Tuning a helical minibinder against the magnesium transporter MgtE

The starting design was a 67-residue minibinder with two helices resting on the MgtE N-terminal domain-containing protein of Vibrio parahaemolyticus. Its first helix ran along a largely helical stretch of the target, and its second touched the target's C-terminal end. All structures and binding outcomes here were predicted by a model, and none was measured in an experiment.

Target sequence: MMIDSSQLQINRKVPHLLAEIIKAIESTEDLSFLKDYQEAQIANILESVNIAYRKRVIEAVPPEKYWTVLNLLRYDTAKHIHQSLNKELQHERLAYITDSELIIFADFLPTEFVDEYLIDQSEESVAHIQQALSYEITKWGDMPSRIF

Starting binder: MSEEKKRKKRLLVLRVLIMLVAWKNARRLVERYLNGEISYEEYKRQYKEIRREMEELLREADEIEKE

The two are predicted to dock like this:
Amino acid sequence: MMIDSSQLQINRKVPHLLAEIIKAIESTEDLSFLKDYQEAQIANILESVNIAYRKRVIEAVPPEKYWTVLNLLRYDTAKHIHQSLNKELQHERLAYITDSELIIFADFLPTEFVDEYLIDQSEESVAHIQQALSYEITKWGDMPSRIF
Amino acid sequence: MSEEKKRKKRLLVLRVLIMLVAWKNARRLVERYLNGEISYEEYKRQYKEIRREMEELLREADEIEKE
């Protein structure tokens, strides 16, 4: 089967990447090579690794990719990973959160941060966030019974 | 920013915070339904209660603005 060159670059084997990460951690090598991987590949690794390795992997993810990676994880996994970071690292990553990510992750964000985030936005931006929340709340209330 | 503009914004932020609490409760309720812990009818009943409580708090916030 022929796969074009861009597909080959995307299809790096996750098991091979996992082995390289474990090797780097056990050899006390840095994980800076993670910056060259897609957020989906990193998320697959985070779901696969021993819980002890998750902190080292997530700390090596560039801060600007952090919330995108968390949004690709199961919610409980994302919450646990975020809470494993020290407060300084949490604070740094909060600077990169978007409106949609604030809504998604509100349950585990610090209350004072959410308050300040909303206060710092324009009235128009907060109204947009309100509209997005209204949509989400309405959508889930209309969920059809045939799902179960 | 004027005091009226600050008050208007703080009230808008309060409304969003009320809705975030409701959304958190709704998401947890959906998980209980998807996990088979409650029936669809119980899910719908409790979801309507979450919305009713949210709307009541939003109405109370609007009454504070009028004062």
């Amino acid at each position: 089967m022929m796969i074009d060159s861009s597909q080959l670059q995307i299809n790096r084997k996750v098991p091979h990447l996992l082995a390289e990460i474990i090797k780097a951690i056990e050899s006390t090598e840095d994980l800076s090579f993670l910056k060259d991987y897609q957020e989906a590949q990193i998320a697959n690794i985070l779901e696969s690794v021993n819980i002890a390795y998750r902190k080292r992997v997530i700390e090596a993810v560039p801060p600007e990719k952090y919330w995108t990676v968390l949004n690709l994880l199961r919610y409980d996994t994302a919450k646990h990973i975020h809470q494993s970071l020290n407060k300084e690292l949490q604070h740094e990553r909060l600077a990169y959160i978007t409106d949609s990510e604030l809504i998604i992750f509100a349950d585990f964000l610090p209350t004072e941060f959410v308050d300040e985030y909303l206060i710092d936005q324009s009235e128009e931006s907060v109204a947009h966030i309100q509209q997005a929340l209204s949509y989400e709340i309405t959508k889930w209330g209309d969920m059809p019974s045939r799902i179960f | 920013m004027s005091e009226e503009k600050k008050r208007k914004k703080r009230l808008l932020v309060l409304r969003v915070l009320i809705m975030l609490v409701a959304w958190k409760n709704a998401r947890r309720l959906v998980e209980r339904y998807l996990n088979g812990e409650i029936s669809y009818e119980e899910y719908k009943r409790q979801y309507k209660e979450i919305r009713r409580e949210m709307e009541e708090l939003l109405r109370e916030a609007d009454e504070i603005e009028k004062e």

On the first helix, the binder's V13, V16 and L17 gathered around the target's L118, while M19, L20 and W23 met its L133. The second helix offered three tyrosines, Y40, Y43 and Y47, each hydrogen-bonded to the target's backbone. Throughout, residues numbered up to 67 are the binder's and higher numbers are the target's. A script chose the replacements, building each variant on the current lead, initially the starting design.

The sequence containing L34M, Y40H and Y47H was predicted to bind more loosely than the start. Both tyrosines had donated hydrogen bonds to the target's backbone, at M143 and I137, and neither histidine did so here. H40 only grazed P144, and H47 kept G141 but lost W140. Position 34 brushed I147 as before, so the loosened second helix seemed the likelier cause.

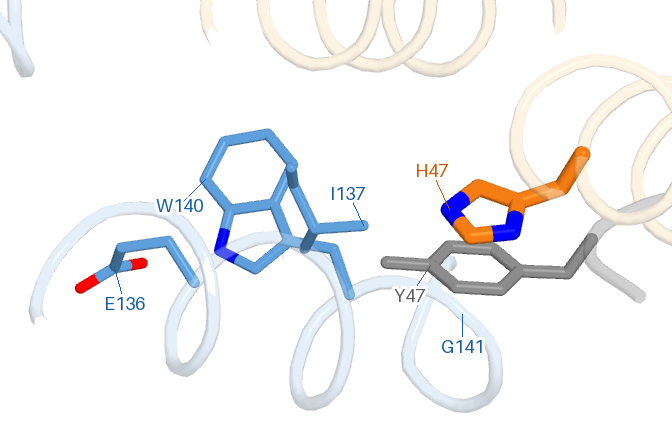
Y47H beside the target's I137, W140 and G141, with the old side chain gray, the new one orange and target residues blue. The close-ups each come from a single predicted structure, whose polar contacts are dashed; a bond that most other predictions lack is treated as absent in the text.

R27E with Y43E made predicted binding weaker. R27 had lain against the target's Y75 and hydrogen-bonded to the I104 backbone, whereas the shorter, acidic glutamate barely reached F148. E43 found hydrogen bonds to S145 but gave up the tyrosine's contacts with W140 and M143. The new bonds apparently did not cover the losses.

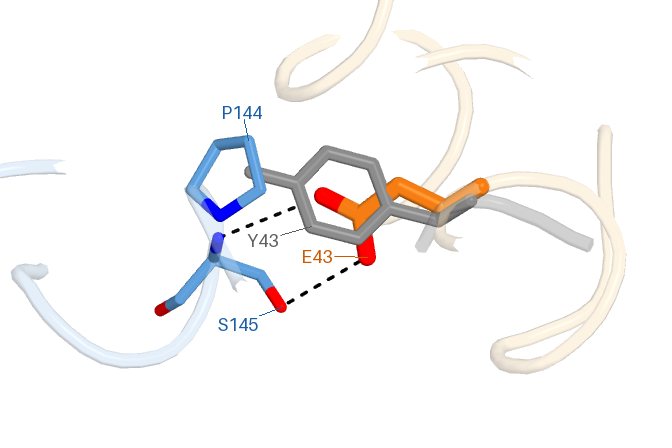
Y43E near the target's P144 and S145, with the old binder laid onto the new pose.

Per the model, R28Q and V30F together probably lowered affinity. The binder's salt bridge to the target's D107 became a neutral hydrogen bond. F30 added P144 and I147 to the valine's contact with W140, but the binder's Y33 and Y43 both came off M143. Either the missing charge or crowding by the new ring could have been responsible.

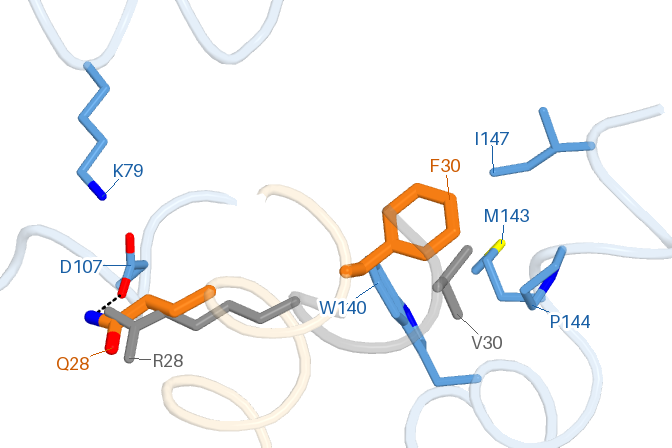
V30F and R28Q with the target's D107, W140, P144 and I147.

The variant with V16L and R27Y was a much weaker binder than the current lead in the prediction. The model could not place it reliably, leaving no new contacts to inspect. V16 had fitted against the target's L118 and Q130, where leucine may have been too large, but R27 had been replaced too.

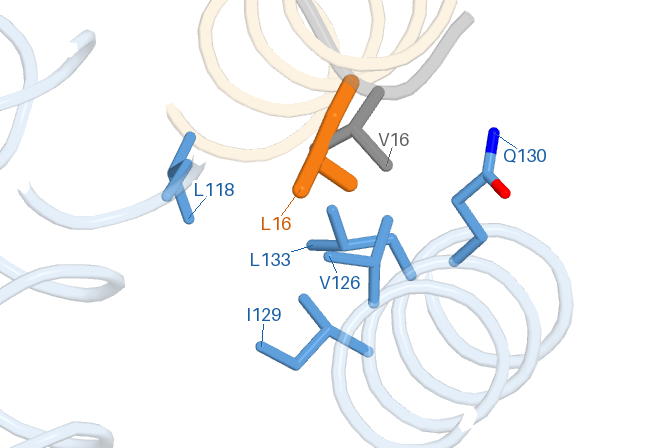
V16L among the target's L118, V126, Q130 and L133.

The sequence containing K8N, V13A and R27Y was expected to bind more loosely. Position 8 had no lasting contact either way. A13 hardly reached the target's L118 and I119, which valine had covered, and Y27 kept Y75 without the bond to I104. Thinner hydrophobic packing was a plausible cost. Since this variant had a defined pose, R27Y alone seemed unlikely to explain the previous one's lack of it.

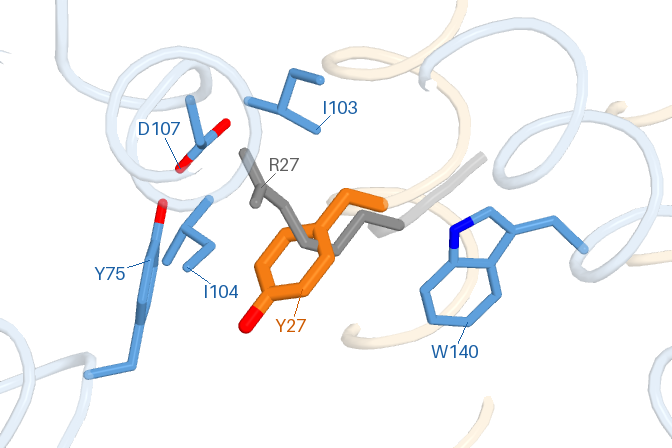
R27Y near the target's Y75, I104 and D107.

L12A, R27M and K44E left computed binding about the same. A12 lost most of the leucine's contact with the target's E123 and V126, M27 held Y75 but not I104, and E44 dropped the bond to the G141 backbone. The binder's Y47 picked up a bond to G141, perhaps compensating. None of the three original side chains looked indispensable, and the starting design remained the current lead.

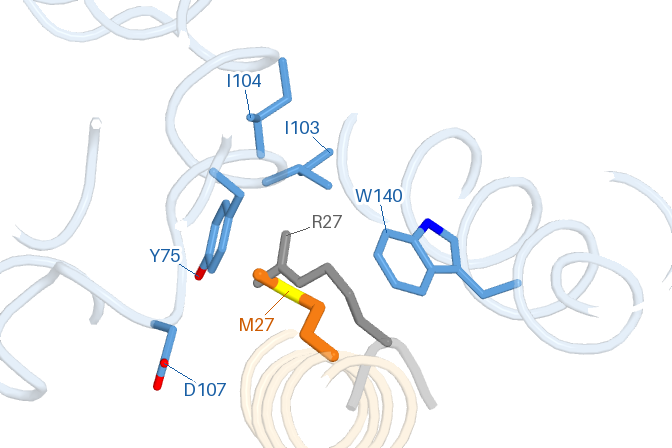
R27M beside the target's Y75, I104 and W140.

According to the model, K8M with M19V probably reduced affinity. Position 8 again stayed clear of the target. The long methionine at 19 had spanned the target's Q130, L133, S134 and I137, while valine reached only the middle two. Elsewhere, the binder's L20 gained A106 and V114, L17 left L118, and R27 lost its backbone bond. These mixed changes did not single out a cause.

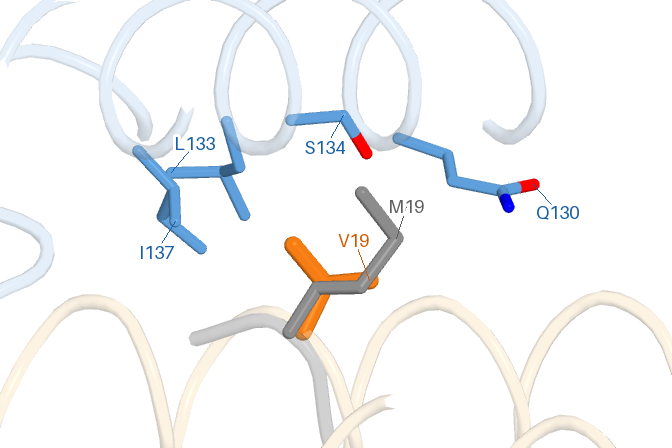
M19V against the target's Q130, L133, S134 and I137.

The V16F and L20K variant was predicted to be a far weaker binder, and no dependable pose emerged. The original residues had made hydrophobic contacts with the target's L118 and L133. A bulky ring at one site and a charge at the other may each have disrupted that surface.

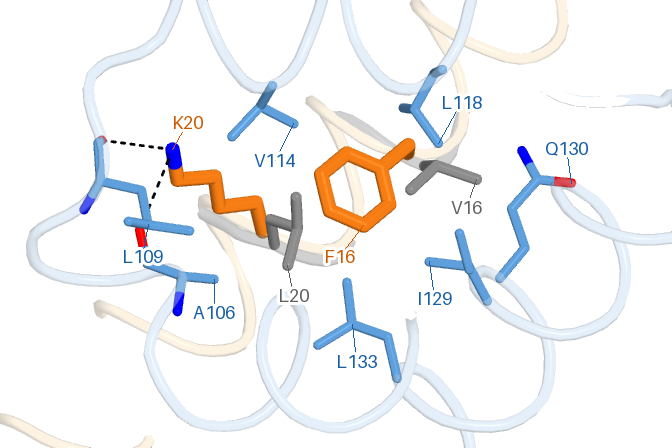
V16F and L20K with the target's V114, L118, Q130 and L133.

The sequence containing K8P, L17Q and Y47E bound about as tightly as the current lead in the model, and was not kept. P8 just brushed the target's E123. Q17 traded packing on L118 for a hydrogen bond to D115, while E47 lost I137 and G141 but hydrogen-bonded to W140. Both sites seemed able to accept a polar side chain that found a partner.

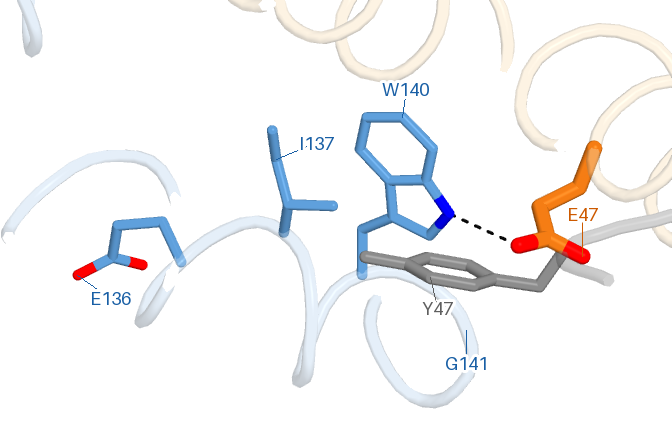
Y47E near the target's I137, W140 and G141.

L12S, L20K and Y43V made predicted binding much weaker. S12 scarcely touched the target, and V43 lost the tyrosine's hold on W140 and M143. K20 left L133 and hydrogen-bonded to T111 and the backbone of A106 and L109. Burying a charge is costly even with such bonds, which could explain why both variants containing L20K fared so poorly, though neither tested it alone.

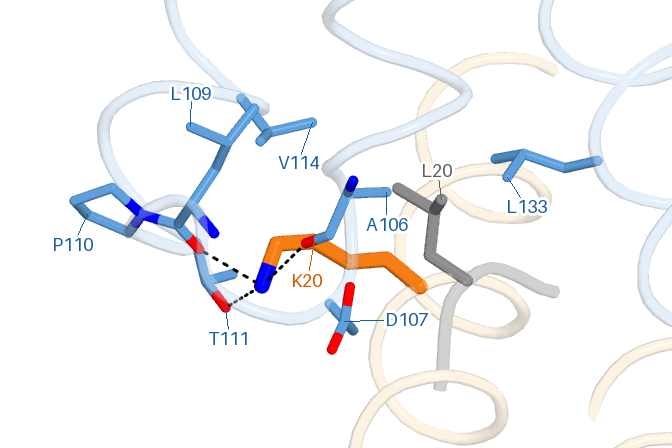
L20K among the target's A106, L109, T111, V114 and L133.

Per the model, V13I and W23H probably boosted affinity. Isoleucine kept the target's L118 and I119 and extended to V126. Histidine retained the tryptophan's packing on L133, I137 and W140, let go of E136, and added a hydrogen bond to the I103 backbone. The binder's R15 also bonded to Q130, and A26 settled against W140. Fuller packing at 13 and a smaller, polar ring at 23 may both have helped. This variant became the current lead.

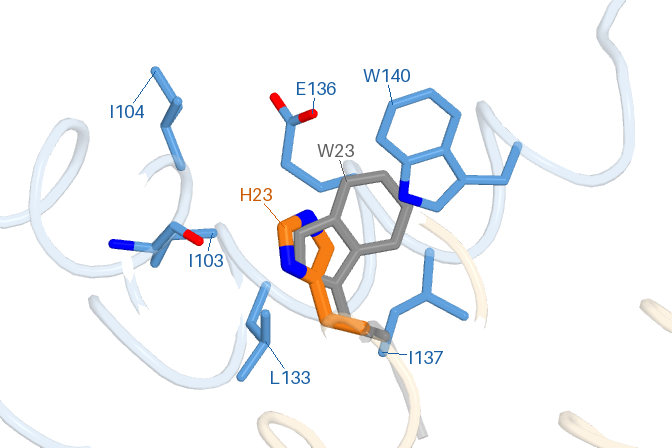
W23H with the target's I103, L133, I137 and W140.

The L20H and K24Q variant was a weaker predicted binder than this new lead. H20 moved from the target's L133 toward A106 and V114 and bonded to the L109 backbone. Q24 kept the lysine's contacts and added backbone bonds, but removed a positive charge beside D107, while the binder's H23 lost W140. As with lysine, polar bonds at 20 appeared a poor substitute for leucine.

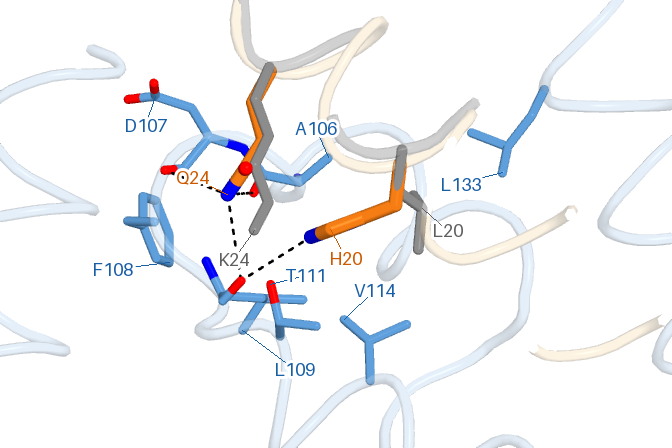
L20H and K24Q near the target's A106, D107, L109 and V114.

The sequence containing K9I and E31I was predicted to bind far more loosely. K9 had hydrogen-bonded to the target's backbone at I119 and Q121, which an isoleucine side chain cannot do, and I9 merely leaned on E123. E31I removed a negative charge near the target's D76, which should have been harmless or helpful. That pointed to K9 as an anchor, although the two replacements were not separated.

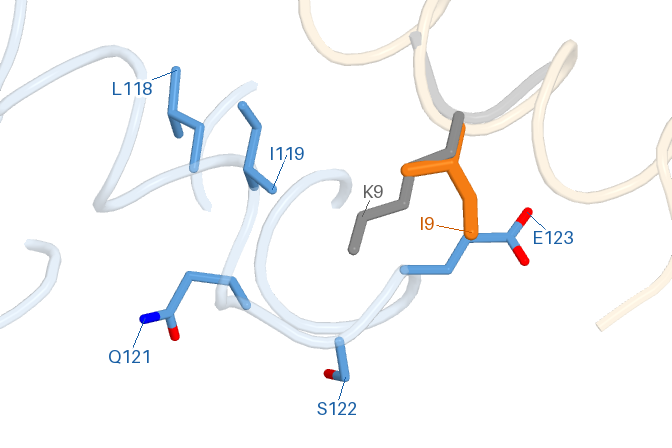
K9I beside the target's I119, Q121 and E123.

R15L with Y40W weakened computed binding. L15 could not keep the arginine's hydrogen bond to the target's Q130, and W40 lost the tyrosine's contacts with M143, P144 and S145. Neither new side chain engaged the target steadily, and the whole binder shifted, suggesting that the lost bonds had helped position it.

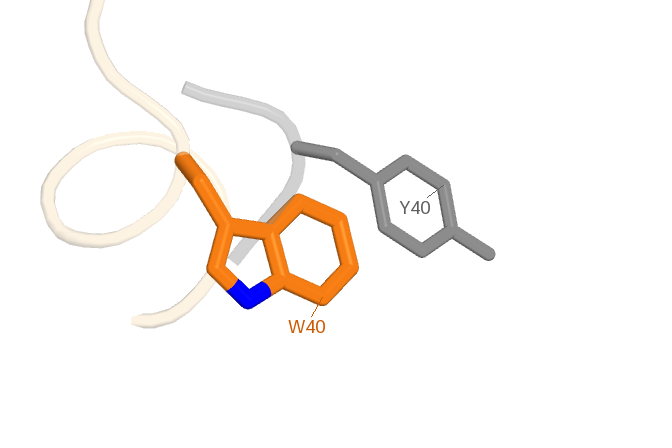
Y40W, with the old binder laid onto the new pose and no target residue close enough to draw.

In the model, M19V and Y40H probably raised affinity. V19 touched the target's Q130, L133 and S134, giving up I137, and H40 preserved the tyrosine's packing and its bond to the M143 backbone. The binder's L20 gained A106 and T111, so a smaller residue at 19 may have let the helix settle differently. Each replacement had earlier appeared in a variant predicted to bind less well, so context evidently mattered. Both were carried into the current lead.

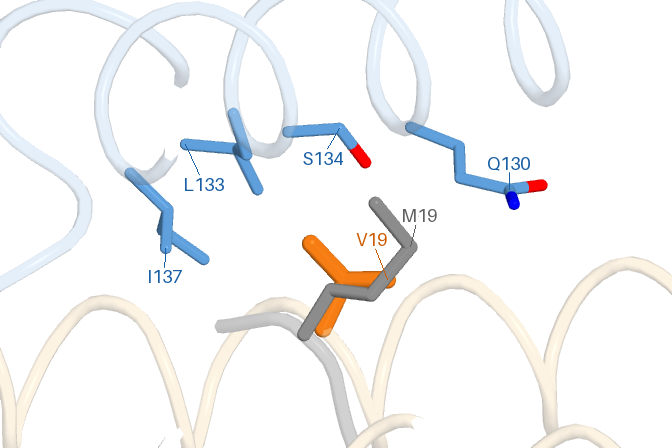
M19V alongside the target's Q130, L133, S134 and I137.

The variant with V16I, L17H and V19I was computed to be a weaker binder than the current lead. I16 lost the target's V126 but reached I129 and L133, H17 added a hydrogen bond to D115, and I19 lost S134. Meanwhile the binder's L20 came away from T111 and V114. Extra bulk may have propped the helix up, consistent with the other enlargements at 16.

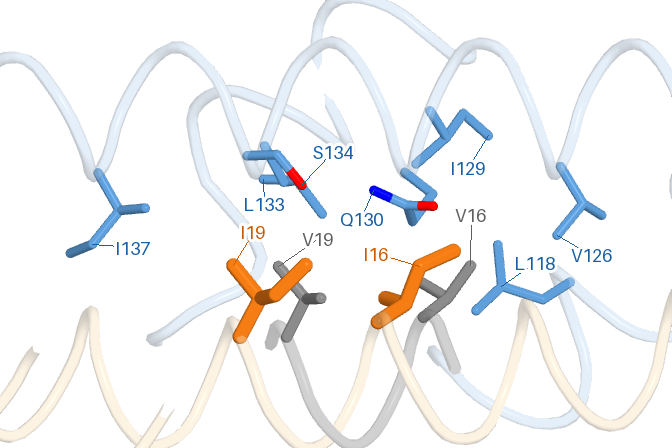
V16I and V19I facing the target's L118, I129, Q130 and L133.

The sequence containing K8R, N35A and Y47H was predicted to bind more tightly, and took the lead. R8 kept a salt bridge to the target's E123 that lysine had by now formed, and position 35 stayed out of contact. H47 lost W140 but, unlike in the first variant, preserved the bond to the I137 backbone. The binder's R10 gained a salt bridge to D115. That may have helped, as may alanine's preference for helices, but the direct contacts explained little.

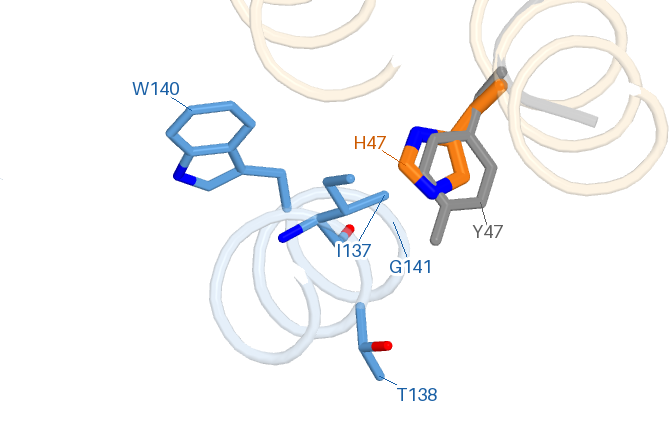
Y47H next to the target's I137, W140 and G141.

That variant was the best of the run. It carried K8R, V13I, M19V, W23H, N35A, Y40H and Y47H, had a confidently modelled interface, and was predicted to bind far better than the start.

Final binder: MSEEKKRRKRLLILRVLIVLVAHKNARRLVERYLAGEISHEEYKRQHKEIRREMEELLREADEIEKE

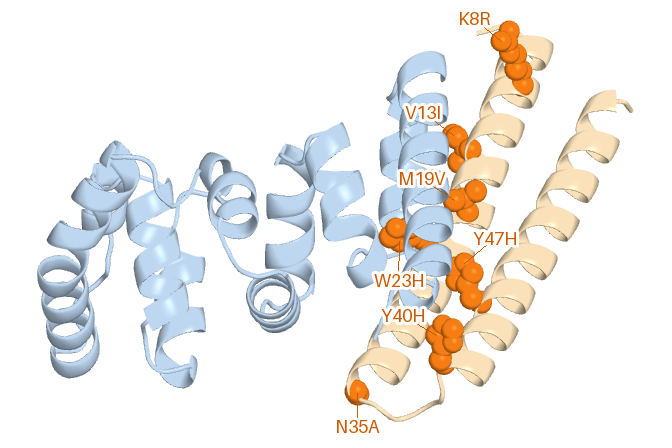
The whole final complex, with the target pale blue, the binder pale orange and side chains that differ from the start as orange spheres.

For this target, the predictions favor a first helix with closely sized hydrophobic residues: isoleucine at 13 against the target's L118 and I119, valine at 16 against L118 and V126, valine at 19 against L133, and leucine at 20 against A106, T111 and V114. Beside them, they favor histidine at 23, which in the final model packed on L133, I137 and W140 and hydrogen-bonded to D107 and E136.

Around that core, they favor lysine at 9 to bond to the target's backbone, and basic residues at 8, 10 and 27 facing the acidic E123, D115 and D107, though methionine at 27 was tolerated in one variant. On the second helix, they favor rings that can donate hydrogen bonds, with tyrosine at 43 and histidine at 40 and 47 in the final combination.

The changes to avoid, on these predictions, are extra bulk at 16, polar or charged residues at 20, alanine at 13, tryptophan at 40, and the loss of K9 or Y43. Every variant combined several replacements, so these preferences are inferences, and the histidines at 40 and 47 and the valine at 19 were favored only in some combinations.